Designing a nanobody against PqqD

The target is coenzyme PQQ synthesis protein D (PqqD) from Bacillota: MKIKEGLILRNIAGSTVVVSTGEASLDFYGMIKLNQTGKVVWEGIDKGLSEKEIVLKLLDEYDVEKDIIESDVHNMINQMYEAGFLVDE

The starting nanobody, numbered sequentially along its chain: QVQLQESGGGLVQAGGSLRLSCAASAAYMFSLDMGWYRQAPGKERAAAAAASGRRPTTAADSVKGRFTISRDNAKNTVYLQMNSLKPEDTAVYYCAAISPDHIGIDYWGQGTQVTVSS

Every structure and outcome here is computed, and none is measured.

1. Briefly: Gly104Ala, Ile105Phe, Asp106Glu and Tyr107Asn in the binder's CDR3, and predicted binding? Gly104 grazes the target, Ile105 rests on target Leu34, Met76 and Phe85, Asp106 pairs backbones with target Lys33, and Tyr107 lies against target Phe28 and Ile32. Binding is predicted to suffer badly, and no reliable complex emerges. Disturbing two hydrophobic contacts at once may be too much.

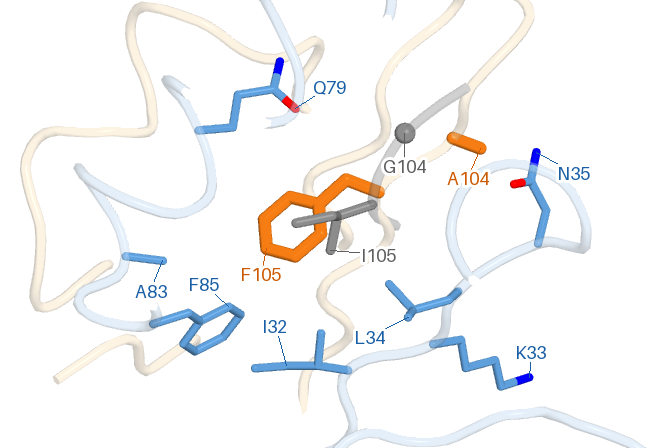
Ile105Phe and Gly104Ala near target Ile32, Leu34, Asn35 and Phe85, with old side chains gray, new ones orange and target residues blue. Dashes in these pictures mark polar contacts in a single prediction; the description keeps to bonds found in a majority of the models.

2. Might a design with Leu32Ser, Ile103His, Ile105Met and Asp106Gln be expected to bind more poorly? Leu32, in CDR1, brushes target Gln79, while Ile103 sits against target Thr37, Ile69 and Asp72; Ile105 and Asp106 lie as before. Yes, far poorer binding is expected, with no dependable placement. Losing both isoleucines is a plausible cause, though four changes share the blame.

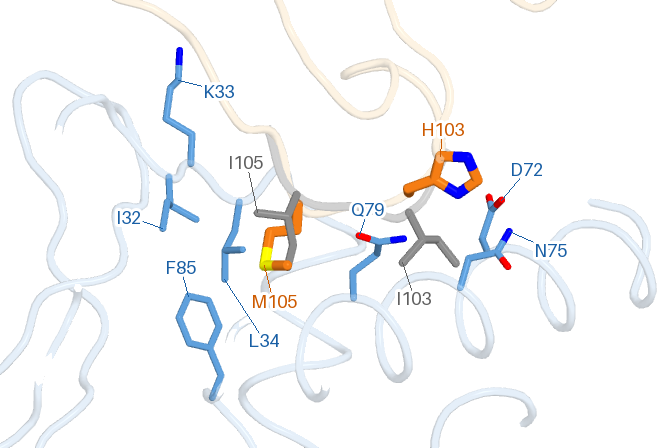
Ile105Met and Ile103His near target Leu34, Asp72 and Phe85.

3. Could you tell me whether Arg54Asn and Asp106Asn improve the predicted affinity? Arg54, in CDR2, has no lasting contact, and Asp106 bonds to target Lys33 through its backbone. No, predicted affinity drops steeply, and the binder's position becomes uncertain. The contacts do not explain this, since asparagine can offer the same backbone bond.

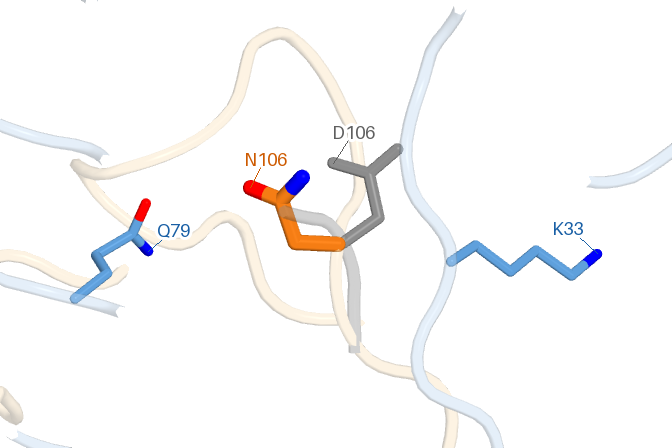
Asp106Asn near target Lys33 and Gln79, overlaid on the earlier design's pose.

4. Would Tyr28Phe and Leu32Tyr, both in CDR1, likely compromise the binder's hold? The old residues only skim target Ala83 and Gln79, respectively. Unlikely; the hold is predicted to tighten, and this design becomes the current lead. Tyr32 leans on target Gln79 and hydrogen-bonds to it, and binder Gln1 reaches target Asp27, while the binder's Phe28 makes no steady contact. Tyrosine's longer reach and hydroxyl may suit the polar glutamine, though neither change is tested alone.

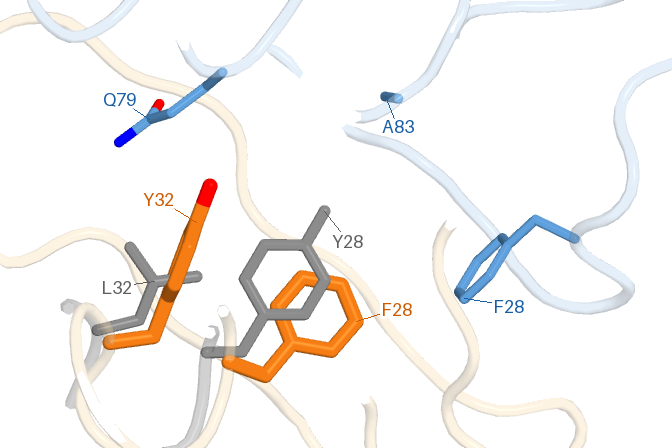
Leu32Tyr and Tyr28Phe near target Phe28, Gln79 and Ala83.

5. What do Tyr32Leu, Asp101Glu, Gly104Asp and Tyr107Phe do to predicted binding? Tyr32 bonds to target Gln79, Asp101 presses against the like-charged target Asp72, Gly104 lightly meets target Asn35 and its neighbours, and Tyr107 covers target Phe28 and Ile32. They impair it severely, leaving no credible complex. Adding another acid to a loop already facing an aspartate could be the trouble.

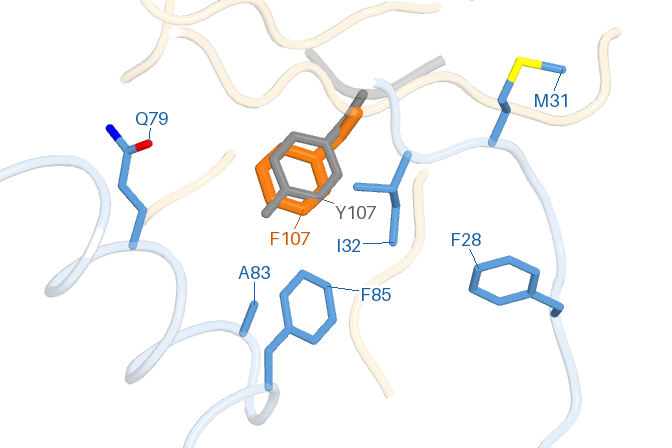
Tyr107Phe near target Phe28, Met31, Ile32 and Phe85.

6. Should we expect poorer binding from His102Ser with Ile103Tyr? His102 makes backbone hydrogen bonds to target Asn35, Thr37 and Asp72, and Ile103 nestles against target Thr37, Asp72 and Met76. Yes, much poorer binding is expected. Ser102 keeps only the bond to Asn35, Tyr103 loses Thr37, and binder Asp101 comes away from Asp72. The loop's tip seems to sit less snugly, perhaps because a ring fits badly where isoleucine did.

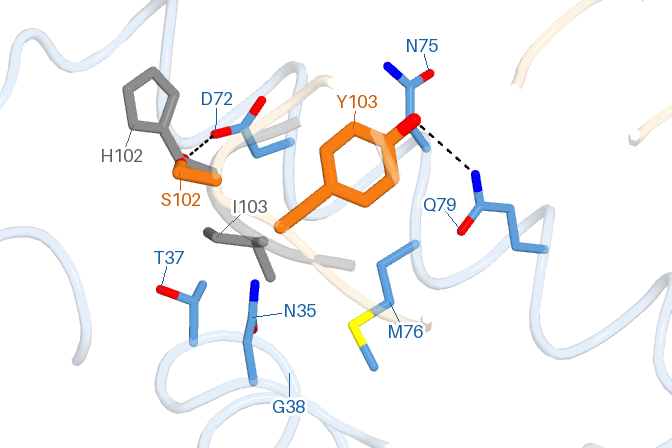
Ile103Tyr and His102Ser near target Asn35, Thr37, Asp72 and Met76.

7. Can anyone say whether Tyr32Arg and Tyr107Phe improve the modelled affinity? Tyr32 both touches and bonds to target Gln79, and Tyr107 contacts target Phe28 and Ile32. No, modelled affinity drops. Arg32 keeps the hydrogen bond without the packing, and Phe107 keeps only Ile32. The binder's Phe28 gains target Glu82 and Ala83, but framework Val2 and Leu4 leave the target's Phe28, and Gln110 loses its bond to the backbone of target Tyr29. That loosened framework edge may account for the decline.

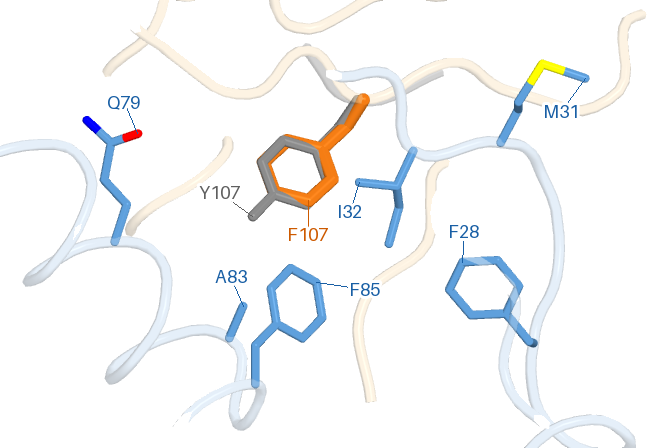
Tyr107Phe near target Phe28, Ile32 and Ala83.

8. Are Asp101Gln and Gly104Gln likely to weaken the hold? Asp101 sits charge to charge with target Asp72, and Gly104 has no side chain to offer nearby target Asn35. Unlikely; a firmer hold is predicted, and this design is now the current lead. Gln101 stays against Asp72 and hydrogen-bonds to target Gln79. Gln104 lies on Asn35, bonding through both backbone and side chain. Binder Ile103 gains target Val41, while Ile105 trades target Met76 for Ile32 and Gln79. Relief of repulsion and the new bonds could both contribute.

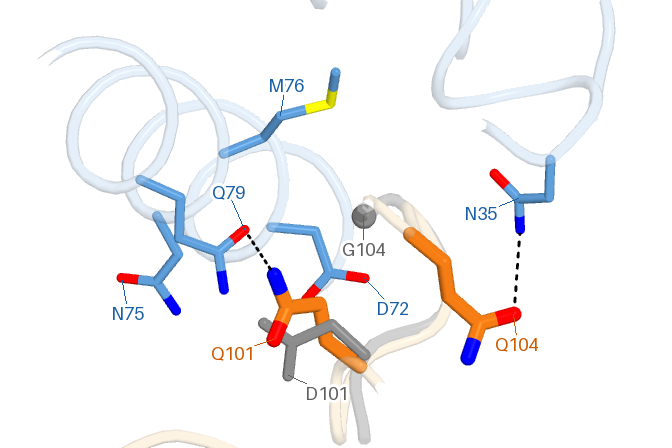
Gly104Gln and Asp101Gln near target Asn35, Asp72 and Gln79.

9. In short: Ser99Trp, Gln101Lys, Ile103Trp and Asp106Asn, and predicted binding? Ser99 grazes target Gln79, Gln101 meets target Asp72 and Gln79, Ile103 fits among target Thr37, Val41, Asp72, Val73 and Met76, and Asp106 pairs with the backbone of target Lys33. Binding is predicted to fall sharply, with no trustworthy arrangement. Two tryptophans may crowd the loop, outweighing any attraction between lysine and Asp72.

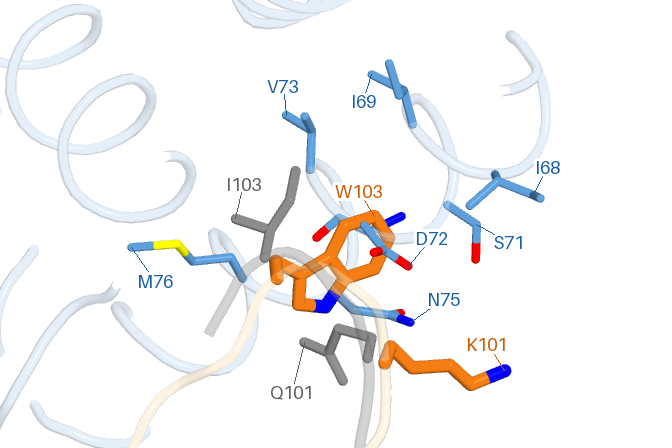
Ile103Trp and Gln101Lys near target Ile69, Asp72, Val73 and Met76, overlaid on the earlier design's pose.

10. Might the variant with Ile103Arg and Ile105Val be expected to bind less well? Ile103 occupies that same largely hydrophobic niche, and Ile105 touches target Ile32, Leu34, Gln79 and Phe85. Yes, far weaker binding is expected, and the complex cannot be modelled with confidence. Arginine probably brings charge among nonpolar side chains, while valine may fall short of its partners.

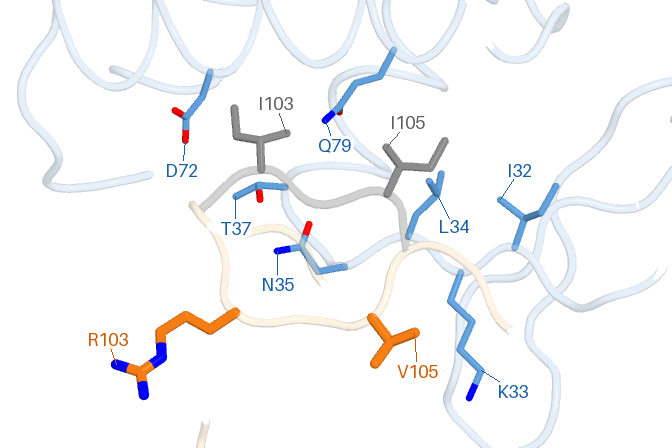
Ile103Arg and Ile105Val near target Ile32, Leu34, Thr37 and Asp72, overlaid on the earlier design's pose.

11. Would you tell me whether Phe28Leu, Tyr32Leu, His102Tyr and Asp106Asn raise the predicted affinity? The binder's Phe28 has no steady partner, Tyr32 rests on target Gln79, and His102 and Asp106 make their backbone bonds. Yes, predicted affinity improves, making this the current lead. Tyr102 keeps all three backbone bonds and adds packing on target Thr37, Tyr62, Val64 and Ile69. Asn106 still pairs with target Lys33, Leu28 stays free, and Leu32 only brushes Gln79. Binder Gln101 gains target Asn75 but loses its bond to Gln79, and Gln104 loses its side-chain bond to target Asn35. The larger ring covering a hydrophobic patch is the likeliest benefit, although it is not isolated. Evidently Asp106Asn and Tyr32Leu can be tolerated in this setting.

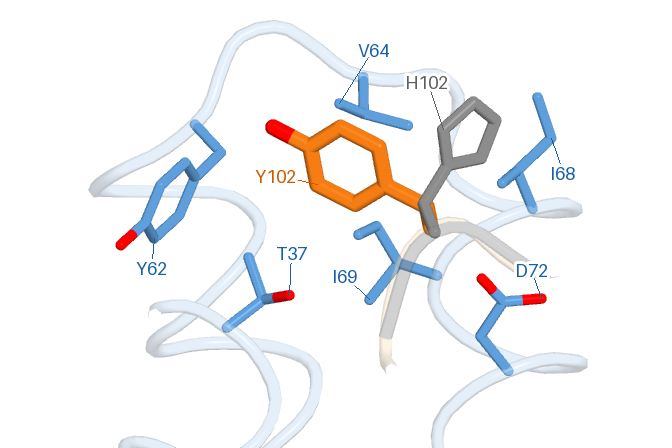
His102Tyr near target Thr37, Tyr62, Val64 and Ile69.

12. Would Gln104Asn and Asn106Glu likely loosen the binder's grip? Gln104 lies against target Asn35 and bonds to it, and Asn106 pairs backbones with target Lys33. Yes, a looser grip is predicted. Glu106 preserves its pairing but shows no salt bridge to the lysine. Asn104 still touches Asn35 and keeps one bond, yet loses the backbone-to-backbone one, so the shorter amide may seat the loop less well.

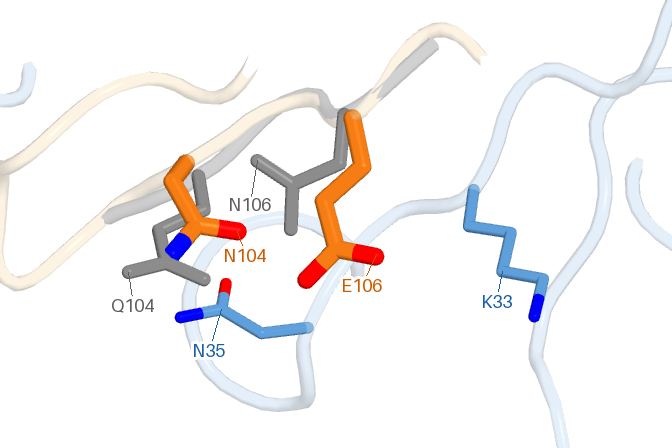
Gln104Asn and Asn106Glu near target Lys33 and Asn35.

13. And Ala27Tyr, Gln101Tyr, Tyr102Phe and Ile103Leu: what of predicted binding? Ala27 skims target Glu82, Gln101 touches target Asp72 and Asn75, Tyr102 covers its patch, and Ile103 fills its niche. They impair it greatly. Tyr27 gains packing on target Gln79 and Glu82, but Tyr101 loses Asn75, Phe102 loses target Ile69, and Leu103 exchanges target Met76 for Leu58. These modest shifts do not fully explain so large a fall, though exact shape may matter at the loop's tip.

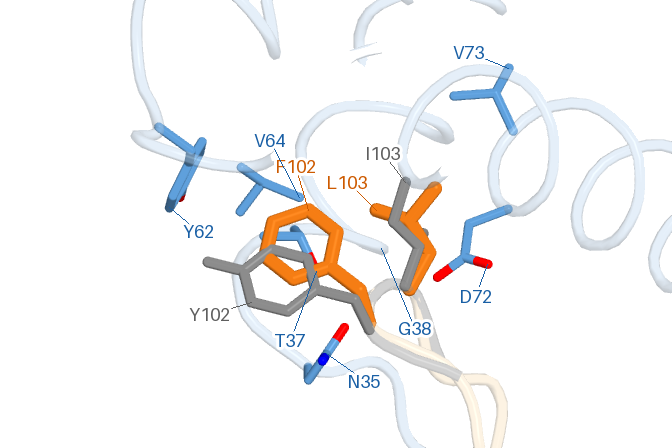
Ile103Leu and Tyr102Phe near target Thr37, Tyr62, Val64 and Val73.

14. Is poorer binding to be expected from Ser31Val and Tyr107Phe? Ser31, in CDR1, hardly reaches target Glu82, and Tyr107 lies on target Phe28 and Ile32. No; predicted binding is similar, and the current lead stays. Val31 merely grazes target Gln79, while Phe107 keeps both partners and adds target Ala83. Binder Ala27 and Trp108 pick up target Glu82 and Met31, respectively. The hydroxyl at 107 seems dispensable here, suggesting that the losses in designs 5 and 7 depend on the accompanying changes or background.

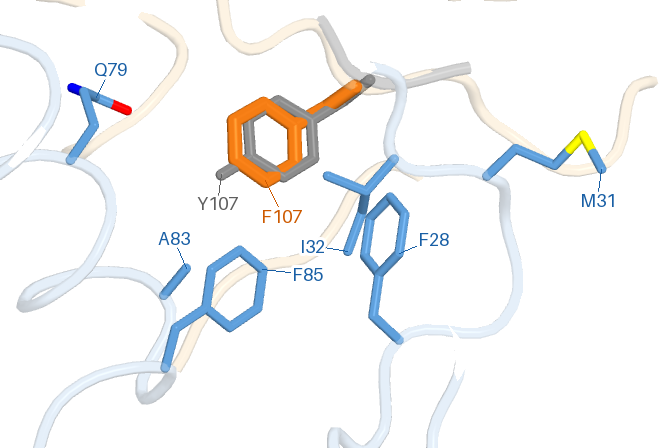
Tyr107Phe near target Phe28, Ile32, Ala83 and Phe85.

15. Please tell me whether Gln101Asn, Tyr102Lys, Ile103Glu and Ile105Leu improve the computed affinity. The first three old residues surround target Asp72, with Tyr102 and Ile103 on hydrophobic surfaces, and Ile105 now contacts target Leu34 and Met76. No, computed affinity plunges, and no convincing complex forms. Charges probably suit those surfaces poorly, and Glu103 would also face the acidic Asp72.

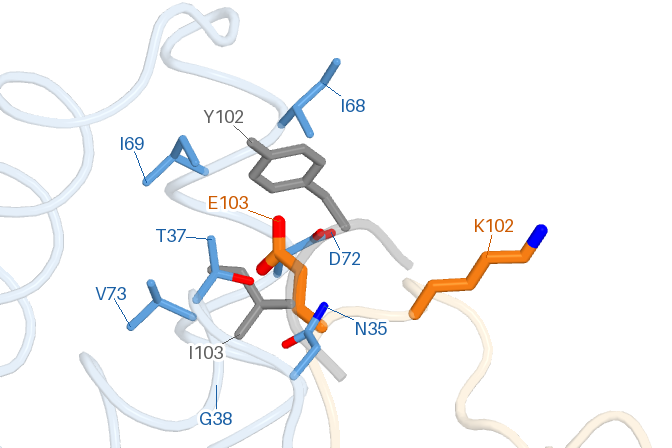
Ile103Glu and Tyr102Lys near target Thr37, Ile69, Asp72 and Val73, overlaid on the earlier design's pose.

16. Would Gln101Tyr with Tyr107Pro likely compromise the hold? Gln101 rests on target Asp72 and Asn75, and Tyr107 on target Phe28 and Ile32. Yes, the predicted hold is far weaker, with no settled placement. Proline removes the ring and could distort the strand between binder Asn106 and Trp108, which both pair with the target's backbone. Tyr101, also present in design 13, may contribute.

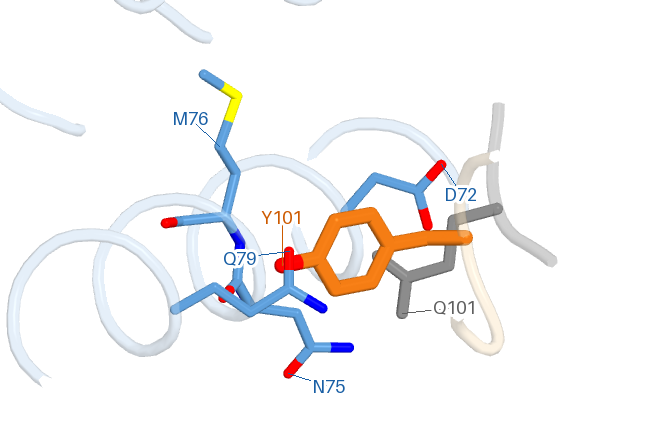
Gln101Tyr near target Asp72, Asn75 and Gln79, overlaid on the earlier design's pose.

17. Briefly: Ile103Ser and Ile105Thr, and predicted binding? Ile103 reaches target Thr37, Val41, Asp72, Val73 and Met76, and Ile105 meets target Leu34 and Met76. They impair it heavily, and no reliable structure results. Small polar side chains presumably leave these nonpolar surfaces poorly covered.

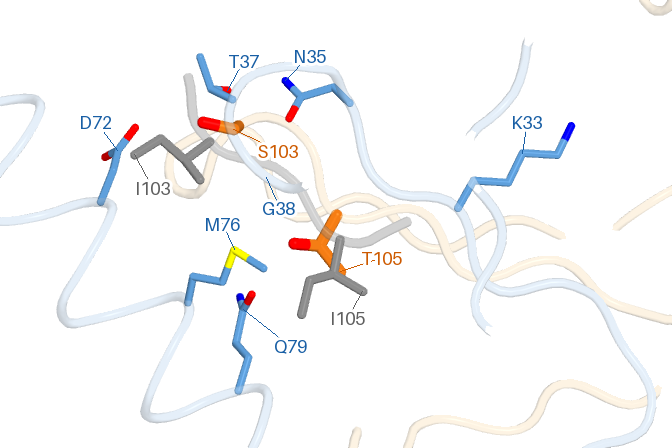
Ile103Ser and Ile105Thr near target Thr37, Asp72 and Met76, overlaid on the earlier design's pose.

The best overall is design 11, confidently modelled and predicted to bind far better than the start. It carries Tyr28Leu, Asp101Gln, His102Tyr, Gly104Gln and Asp106Asn, with position 32 back at leucine.

Its sequence: QVQLQESGGGLVQAGGSLRLSCAASAALMFSLDMGWYRQAPGKERAAAAAASGRRPTTAADSVKGRFTISRDNAKNTVYLQMNSLKPEDTAVYYCAAISPQYIQINYWGQGTQVTVSS

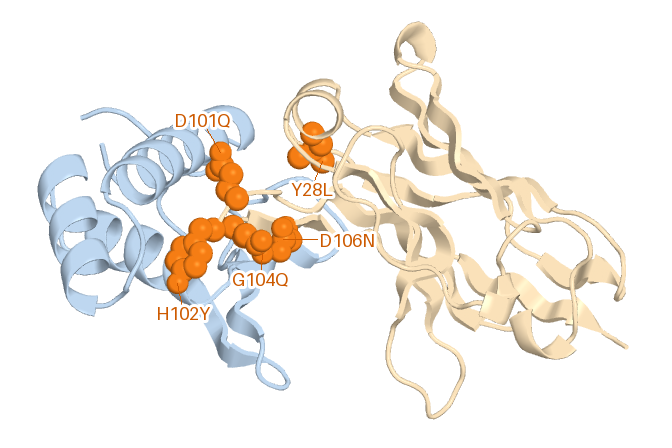
The final complex, with the target pale blue, the binder pale orange and side chains that differ from the start as orange spheres.

What, then, does this target want? The predictions favor an interface carried by CDR3: neutral glutamine at 101 beside target Asp72, tyrosine at 102 over target Tyr62, Val64 and Ile69, and glutamine at 104 against target Asn35. They favor isoleucine at 103, among target Val41, Val73 and Met76, and at 105, against target Leu34 and Met76. Every design replacing either isoleucine fares far worse, though none replaces just one residue.

They also favor an aromatic ring at 107 against target Phe28 and Ile32, flanked by binder residues 106 and 108 pairing backbones with target Lys33 and Met31. Framework Val2, Leu4 and Gln110 complete that edge on target Phe28 and Tyr29, while CDR1 appears peripheral. The predictions argue against added acid near target Asp72, charged, small polar or oversized replacements for the isoleucines, and proline within the paired strand.